The target is phosphoribosyl-ATP pyrophosphohydrolase from Alcanivorax.

Target sequence: MAIKSNNSNFHRVAEFHRAFSLPVEPQPVVPDDATVRLRLALLLEEFYELVEATCQEVSEGQRKFLMTLAQAREQLEELEGFQVDLVEVADALTDINYVTYGAGHTFGIDLNACCKEVHRSNMSKLGADGQPVKDERGKVLKGPAYSPPSLAQVLANQAGGAE

Starting nanobody, numbered sequentially along the chain: QVQLVETGGGLVQPGGSLRLSCTASGFIIYWYDMNWVRQAPGKGLEWLSLIEGGKDETSYADSVKGRFTISRDNAKNTLYLQMNSLQPDDTAVYFCARDKRDHGLGYSGDMDHWGQGTQVTVSS

Backbone model:
């Protein structure tokens, strides 16, 4: 028996990857060094922004920590010769997801509703023809139909529903 | 709260130089892609220069390449634009603006916070 997950967050991200010509590998594979480096850098960037989001005013200690993360992000650009163990990568990525959802529950944030809205916003970056809009150097721009994510509204809907 | 405050504008003769400053508060300037943009009288916005967050890489519009230099001082949380060889058509209001970093898409010009601008006037 197979349980079909038609609207999972993993499926949404795959849809985004296909639309923007990013990898959707059907089988486990070790990617090249540049791809490994990019995926690590993206996770670090999101962690930086999470820390920043907990600091409405940045203290001296918080500033130092954020600078350390920013410098670590720069150092990632110099890494080469990754020795990837896919089983350990799968375990680590799974643990990151668990801890992230744990944080969502701790803050009372419906991360499924947030992901649905963020996904809508990300997909709105496509141009009217359903293709990415690019500048003269091939960098992706936001298309004319783009609208930013309305996470304030998602959170407000949670508060109203708690009645 | 995020704020950007430009200073250093003024009146200068053709061939002259000015240095603009943009002091940021509420965030760490080093992390973000920071831009200079200008608006000449009766014209639209013109992107001038970018310094990339997290590294020292810079980019310039062809109209200012070789004459303008973007830099930052992380200790003062301040962005600079050194403008040399100024000409009358450089007359504009100059803004600094913060970009969100683009997570895996190569980047967009979605500038989410802007300063109020500083006037630069180049005339005899």

All structures, and all effects of substitutions on binding, are computed rather than measured.

## Trial 1: G104Y

Gly104, in the binder's CDR3 loop, only grazes target Leu42. G104Y is predicted to improve binding and joins the parent sequence. Tyr104 packs against target Phe16, His17 and Leu22 and hydrogen-bonds to Arg39, probably filling space that glycine leaves empty.

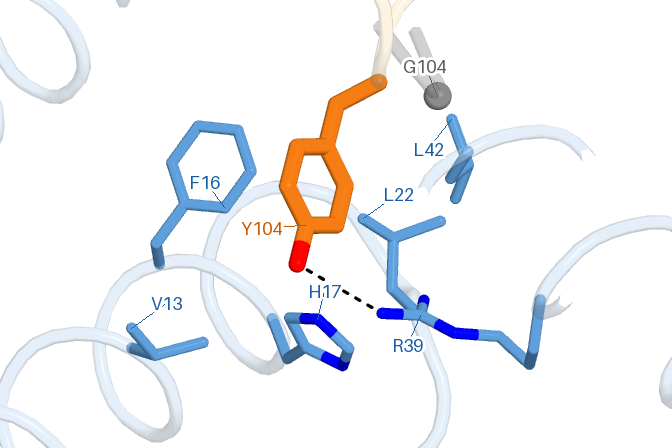
G104Y near target Phe16, His17 and Arg39, with the old residue gray, the new one orange and target residues blue. Only one of the repeated predictions is pictured each time, with dashes for its possible hydrogen bonds; only those that persist from model to model count as bonds in the text.

## Trial 2: L105G/S108A

In CDR3, Leu105 rests on target Phe16, Phe20 and Val140, while Ser108 brushes target Lys139 and Val140. L105G/S108A scores below the parent sequence and is dropped. No reliable pose emerges, so lost hydrophobic packing is only a possible cause.

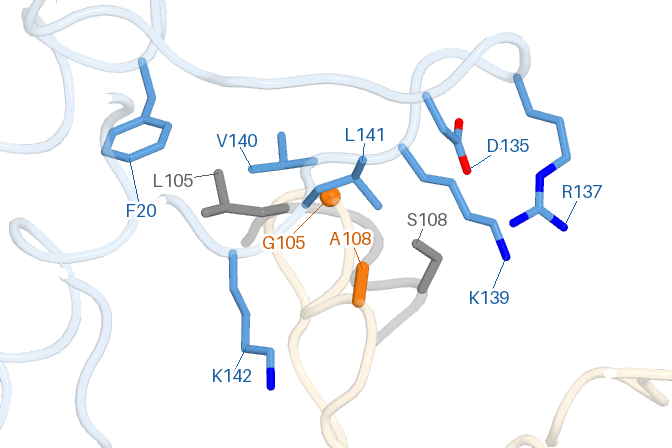
L105G/S108A laid onto the parent's pose, near target Phe20, Lys139 and Val140.

## Trial 3: L105R/Y107I

This pair replaces the same leucine and Tyr107, which touches target Lys142. Predicted binding is about unchanged, and the parent sequence stays. In a shifted pose, Ile107 takes over the leucine's hydrophobic contacts, while Arg105 replaces binder Arg101 in a salt bridge to target Glu45. The exchanges may cancel out.

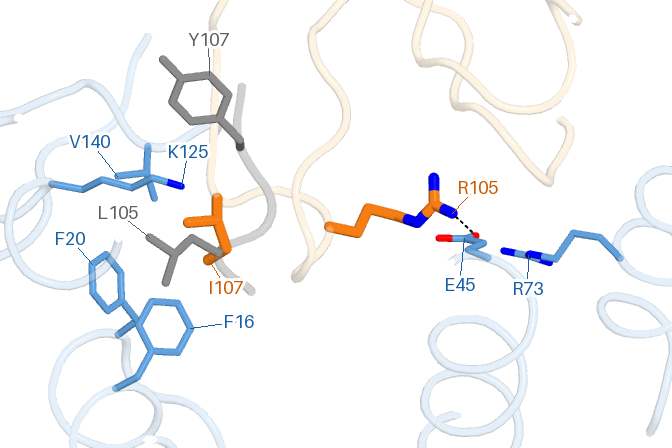
L105R/Y107I near target Phe16, Phe20, Glu45 and Val140, with the old binder laid onto the new pose.

## Trial 4: W31F/Y107F

Trp31 in CDR1 lies against target helix residues Glu45, Tyr48, Ala70 and Arg73; binder Tyr107 touches target Lys142. W31F/Y107F is predicted to bind better, and both substitutions are kept. Phe31 adds target Leu69 to the tryptophan's contacts, and Phe107 settles on target Phe20, Lys125 and Val140. Plain nonpolar rings may suit both sites, though this trial cannot divide the credit.

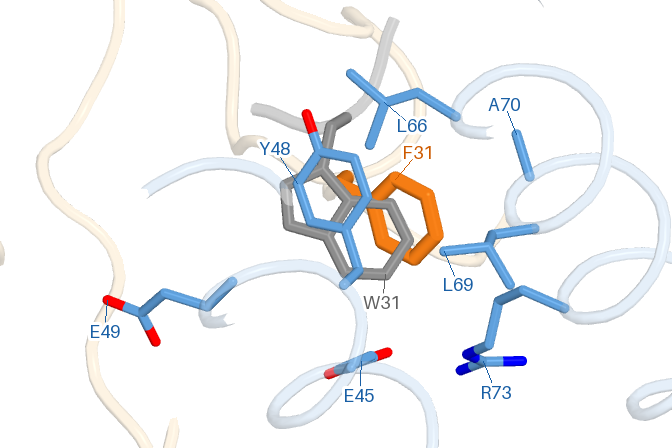
W31F among target Tyr48, Leu69, Ala70 and Arg73.

## Trial 5: F31W/S108A

Phe31 reaches target Leu69, and Ser108 now hydrogen-bonds to target Asp135, Arg137, Val140 and Lys142. Changing both is predicted to impair binding, so neither substitution stays. Trp31 misses Leu69, and Ala108 retains only the backbone bond to Val140 among those hydrogen bonds. Either loss could matter.

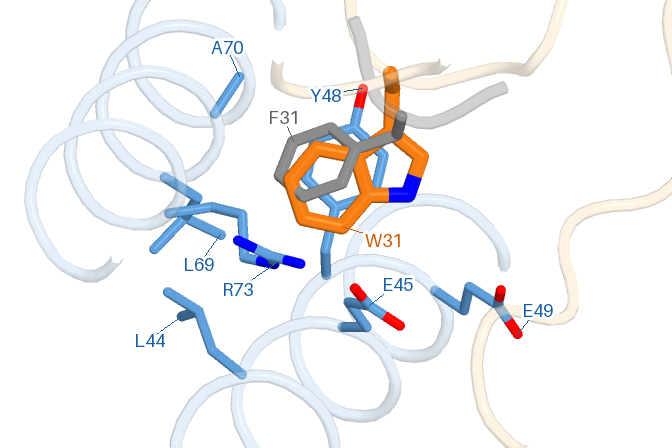
F31W beside target Glu45, Tyr48 and Leu69.

## Trial 6: Y30W/G106A

Tyr30 in CDR1 lies on target Ala70, Arg73 and Glu74, while Gly106 in CDR3 bonds backbone to backbone with target Val140. The variant scores far below the parent sequence and is discarded. Without a trustworthy pose, contacts cannot explain why.

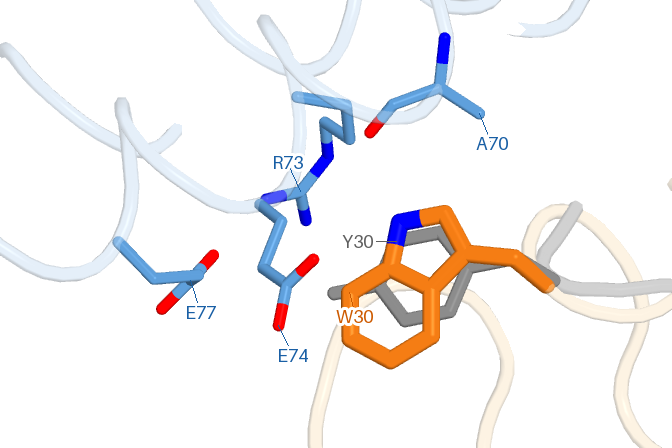
Y30W near target Ala70, Arg73 and Glu74.

## Trial 7: F27P/F31Y

In CDR1, Phe27 skims target Tyr48 and Glu52, and Phe31 sits between the target's Tyr48 and Leu69 helices. F27P/F31Y is predicted to bind worse and is set aside. Pro27 touches target Glu52. Tyr31 hydrogen-bonds to target Glu49 and the Glu45 backbone but leaves Leu69, Ala70 and Arg73. Its hydroxyl may draw the ring out of place, although proline could also disturb the loop.

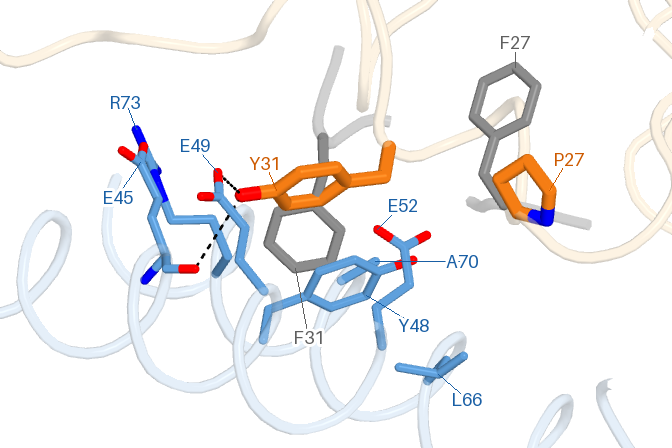
F27P/F31Y with target Glu45, Tyr48, Glu49 and Glu52.

## Trial 8: I28W/L105N

Ile28 in CDR1 contacts target Tyr48, Leu66 and Met67, and Leu105 now touches target Leu22. Together the substitutions are predicted to impair binding, leaving the parent sequence in place. Trp28 loses Leu66, and Asn105 scarcely reaches target Leu38, suggesting poorer hydrophobic packing at either site.

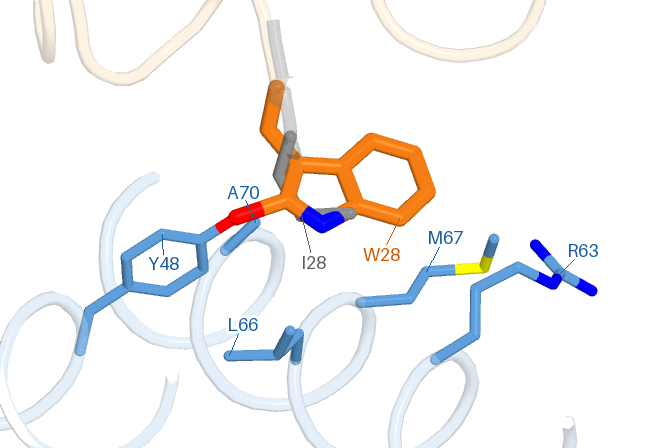
I28W beside target Tyr48, Leu66 and Met67.

## Trial 9: K100E/G106M

In CDR3, Lys100 has no stable target contact, and Gly106 offers only its backbone bond to target Val140. K100E/G106M scores above the parent sequence and replaces it. Glu100 forms a salt bridge with target Lys142, while Met106 keeps the backbone bond and covers target Phe20 and Leu22. Charge matching, added hydrophobic burial or both may be responsible.

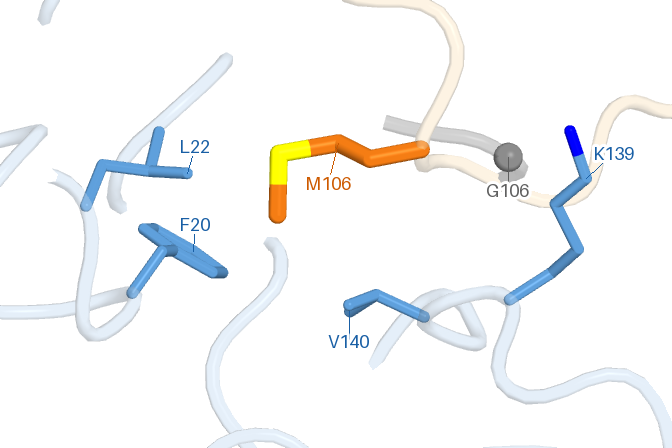
G106M near target Phe20, Leu22 and Val140.

## Trial 10: F31W

Binder Phe31, nestled among target Glu45, Tyr48, Leu69, Ala70 and Arg73, now changes alone. F31W is predicted to bind far worse and is rejected. Tryptophan touches the same residues, but binder Ile28 loses its backbone hydrogen bond to target Tyr48, and binder Arg101 its salt bridge to target Glu46. The larger ring seems to unsettle its neighbors.

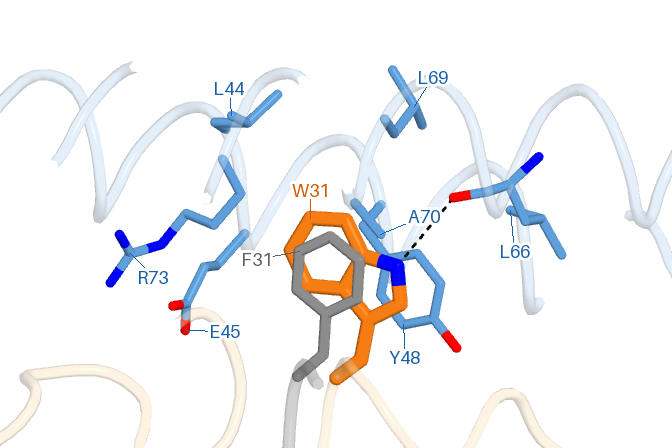
F31W amid target Tyr48, Leu69, Ala70 and Arg73.

## Trial 11: S108P

Binder Ser108 pairs with the backbone of target Val140 and touches Leu141. S108P is predicted to impair binding greatly, so serine stays. Pro108 contacts Val140 but lacks an amide hydrogen to donate, and binder Met106 loses its bond to Val140 too. Broken backbone pairing is the likely cause.

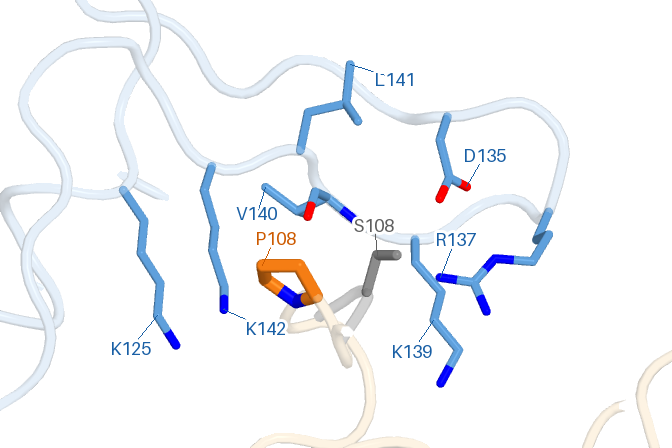
S108P beside target Val140 and Leu141.

## Trial 12: F107G

Binder Phe107 leans on target Phe16, Phe20, Lys125 and Val140. With glycine there, the design scores below the parent sequence and is not retained. Gly107 gains a backbone hydrogen bond to Val140, apparently too little to replace the ring's packing.

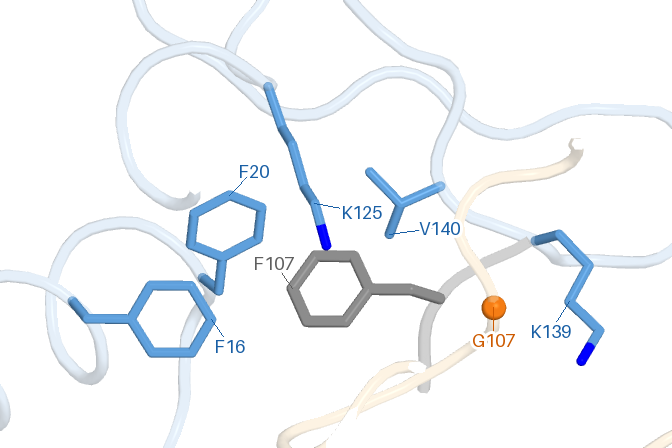
F107G near target Phe16, Phe20, Lys125 and Val140.

## Trial 13: Y104F/S108T

Tyr104 contacts target Phe16 and Leu22 and now hydrogen-bonds to His17; Ser108 pairs with target Val140. This variant is predicted to bind much worse and is dropped. The pose shifts, with Phe104 against target Phe16, Val118 and Asn122, and Thr108 hardly in contact. The missing hydroxyl or threonine's branching could each be to blame.

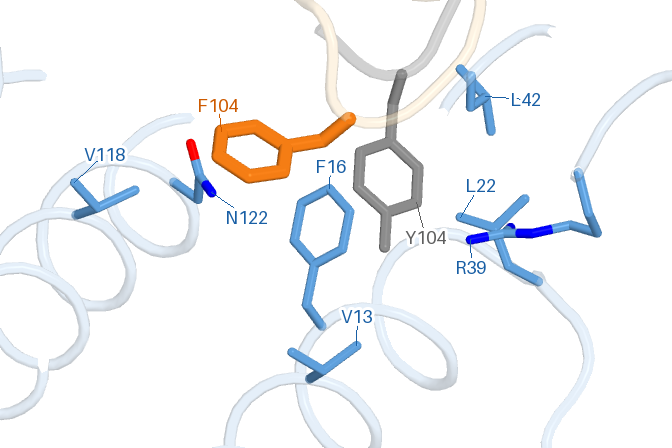
Y104F with target Phe16, Val118 and Asn122.

## Trial 14: D102W

Asp102 in CDR3 makes only glancing contact with target Glu45 and Lys139. D102W scores far below the parent sequence, which stands. Trp102 reaches target Lys125, but binder Leu105 and Met106 lose packing, and binder Glu52 loses its salt bridge to target Lys139. The added bulk may rearrange the loop.

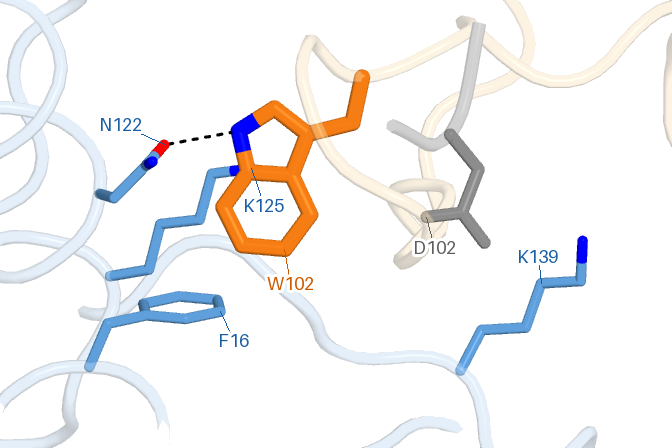
D102W near target Lys125 and Lys139.

## Trial 15: I28T/E100R

Ile28 packs against target Tyr48, Leu66 and Met67, and Glu100 pairs with target Lys142. I28T/E100R is predicted to impair binding severely and is not kept. The pose is too uncertain to interpret, though reduced hydrophobic contact and repulsion from Lys142 are both plausible.

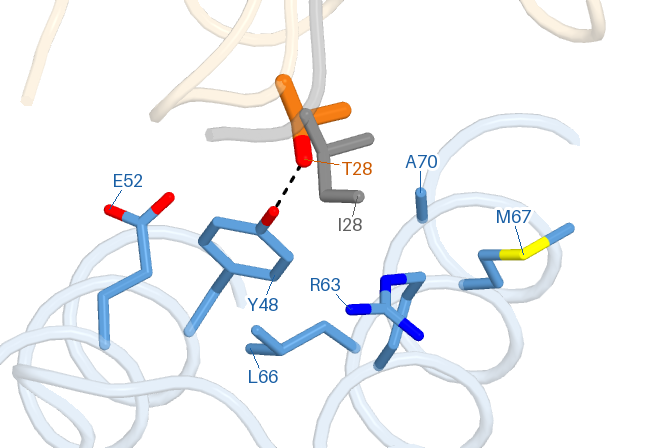
I28T beside target Tyr48, Leu66 and Met67.

## What the predictions favor

The best design, from trial 9, carries W31F/K100E/G104Y/G106M/Y107F. It is predicted to bind far better than the starting nanobody, with moderate confidence in the modelled interface.

Final sequence: QVQLVETGGGLVQPGGSLRLSCTASGFIIYFYDMNWVRQAPGKGLEWLSLIEGGKDETSYADSVKGRFTISRDNAKNTLYLQMNSLQPDDTAVYFCARDERDHYLMFSGDMDHWGQGTQVTVSS

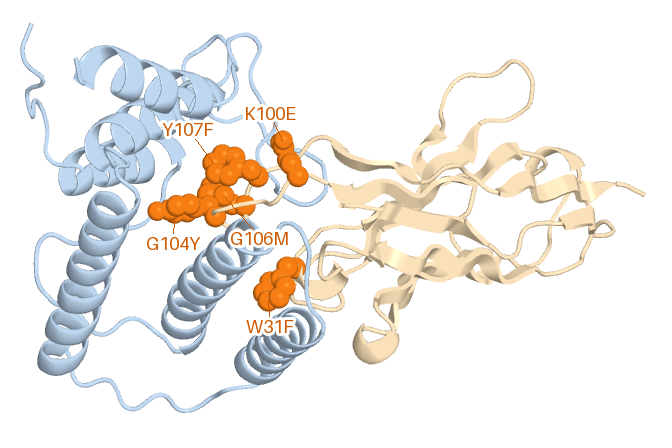
The final complex, with the target pale blue, the binder pale orange and the substituted side chains as orange spheres.

In CDR1, the predictions favor hydrophobic packing on the target's helices through Ile28, Tyr30 and Phe31, with phenylalanine clearly preferred to tryptophan at 31. In CDR3, they favor covering target Phe16, Phe20 and Leu22 with a hydrogen-bonding aromatic at 104, a nonpolar ring at 107 and possibly methionine at 106. Binder positions 106 and 108 should keep their backbone pairing with target Val140, which serine at 108 allows.

Complementary charges complete the modelled interface: binder Arg101 meets target Glu45, Glu46 and Glu49, while binder Glu100 and Asp110 meet target Lys142. Single substitutions argue against tryptophan at 31 or 102, glycine at 107 and proline at 108. Polar replacements at 28 and a positive charge at 100 also look unfavorable, but that evidence comes only from paired substitutions.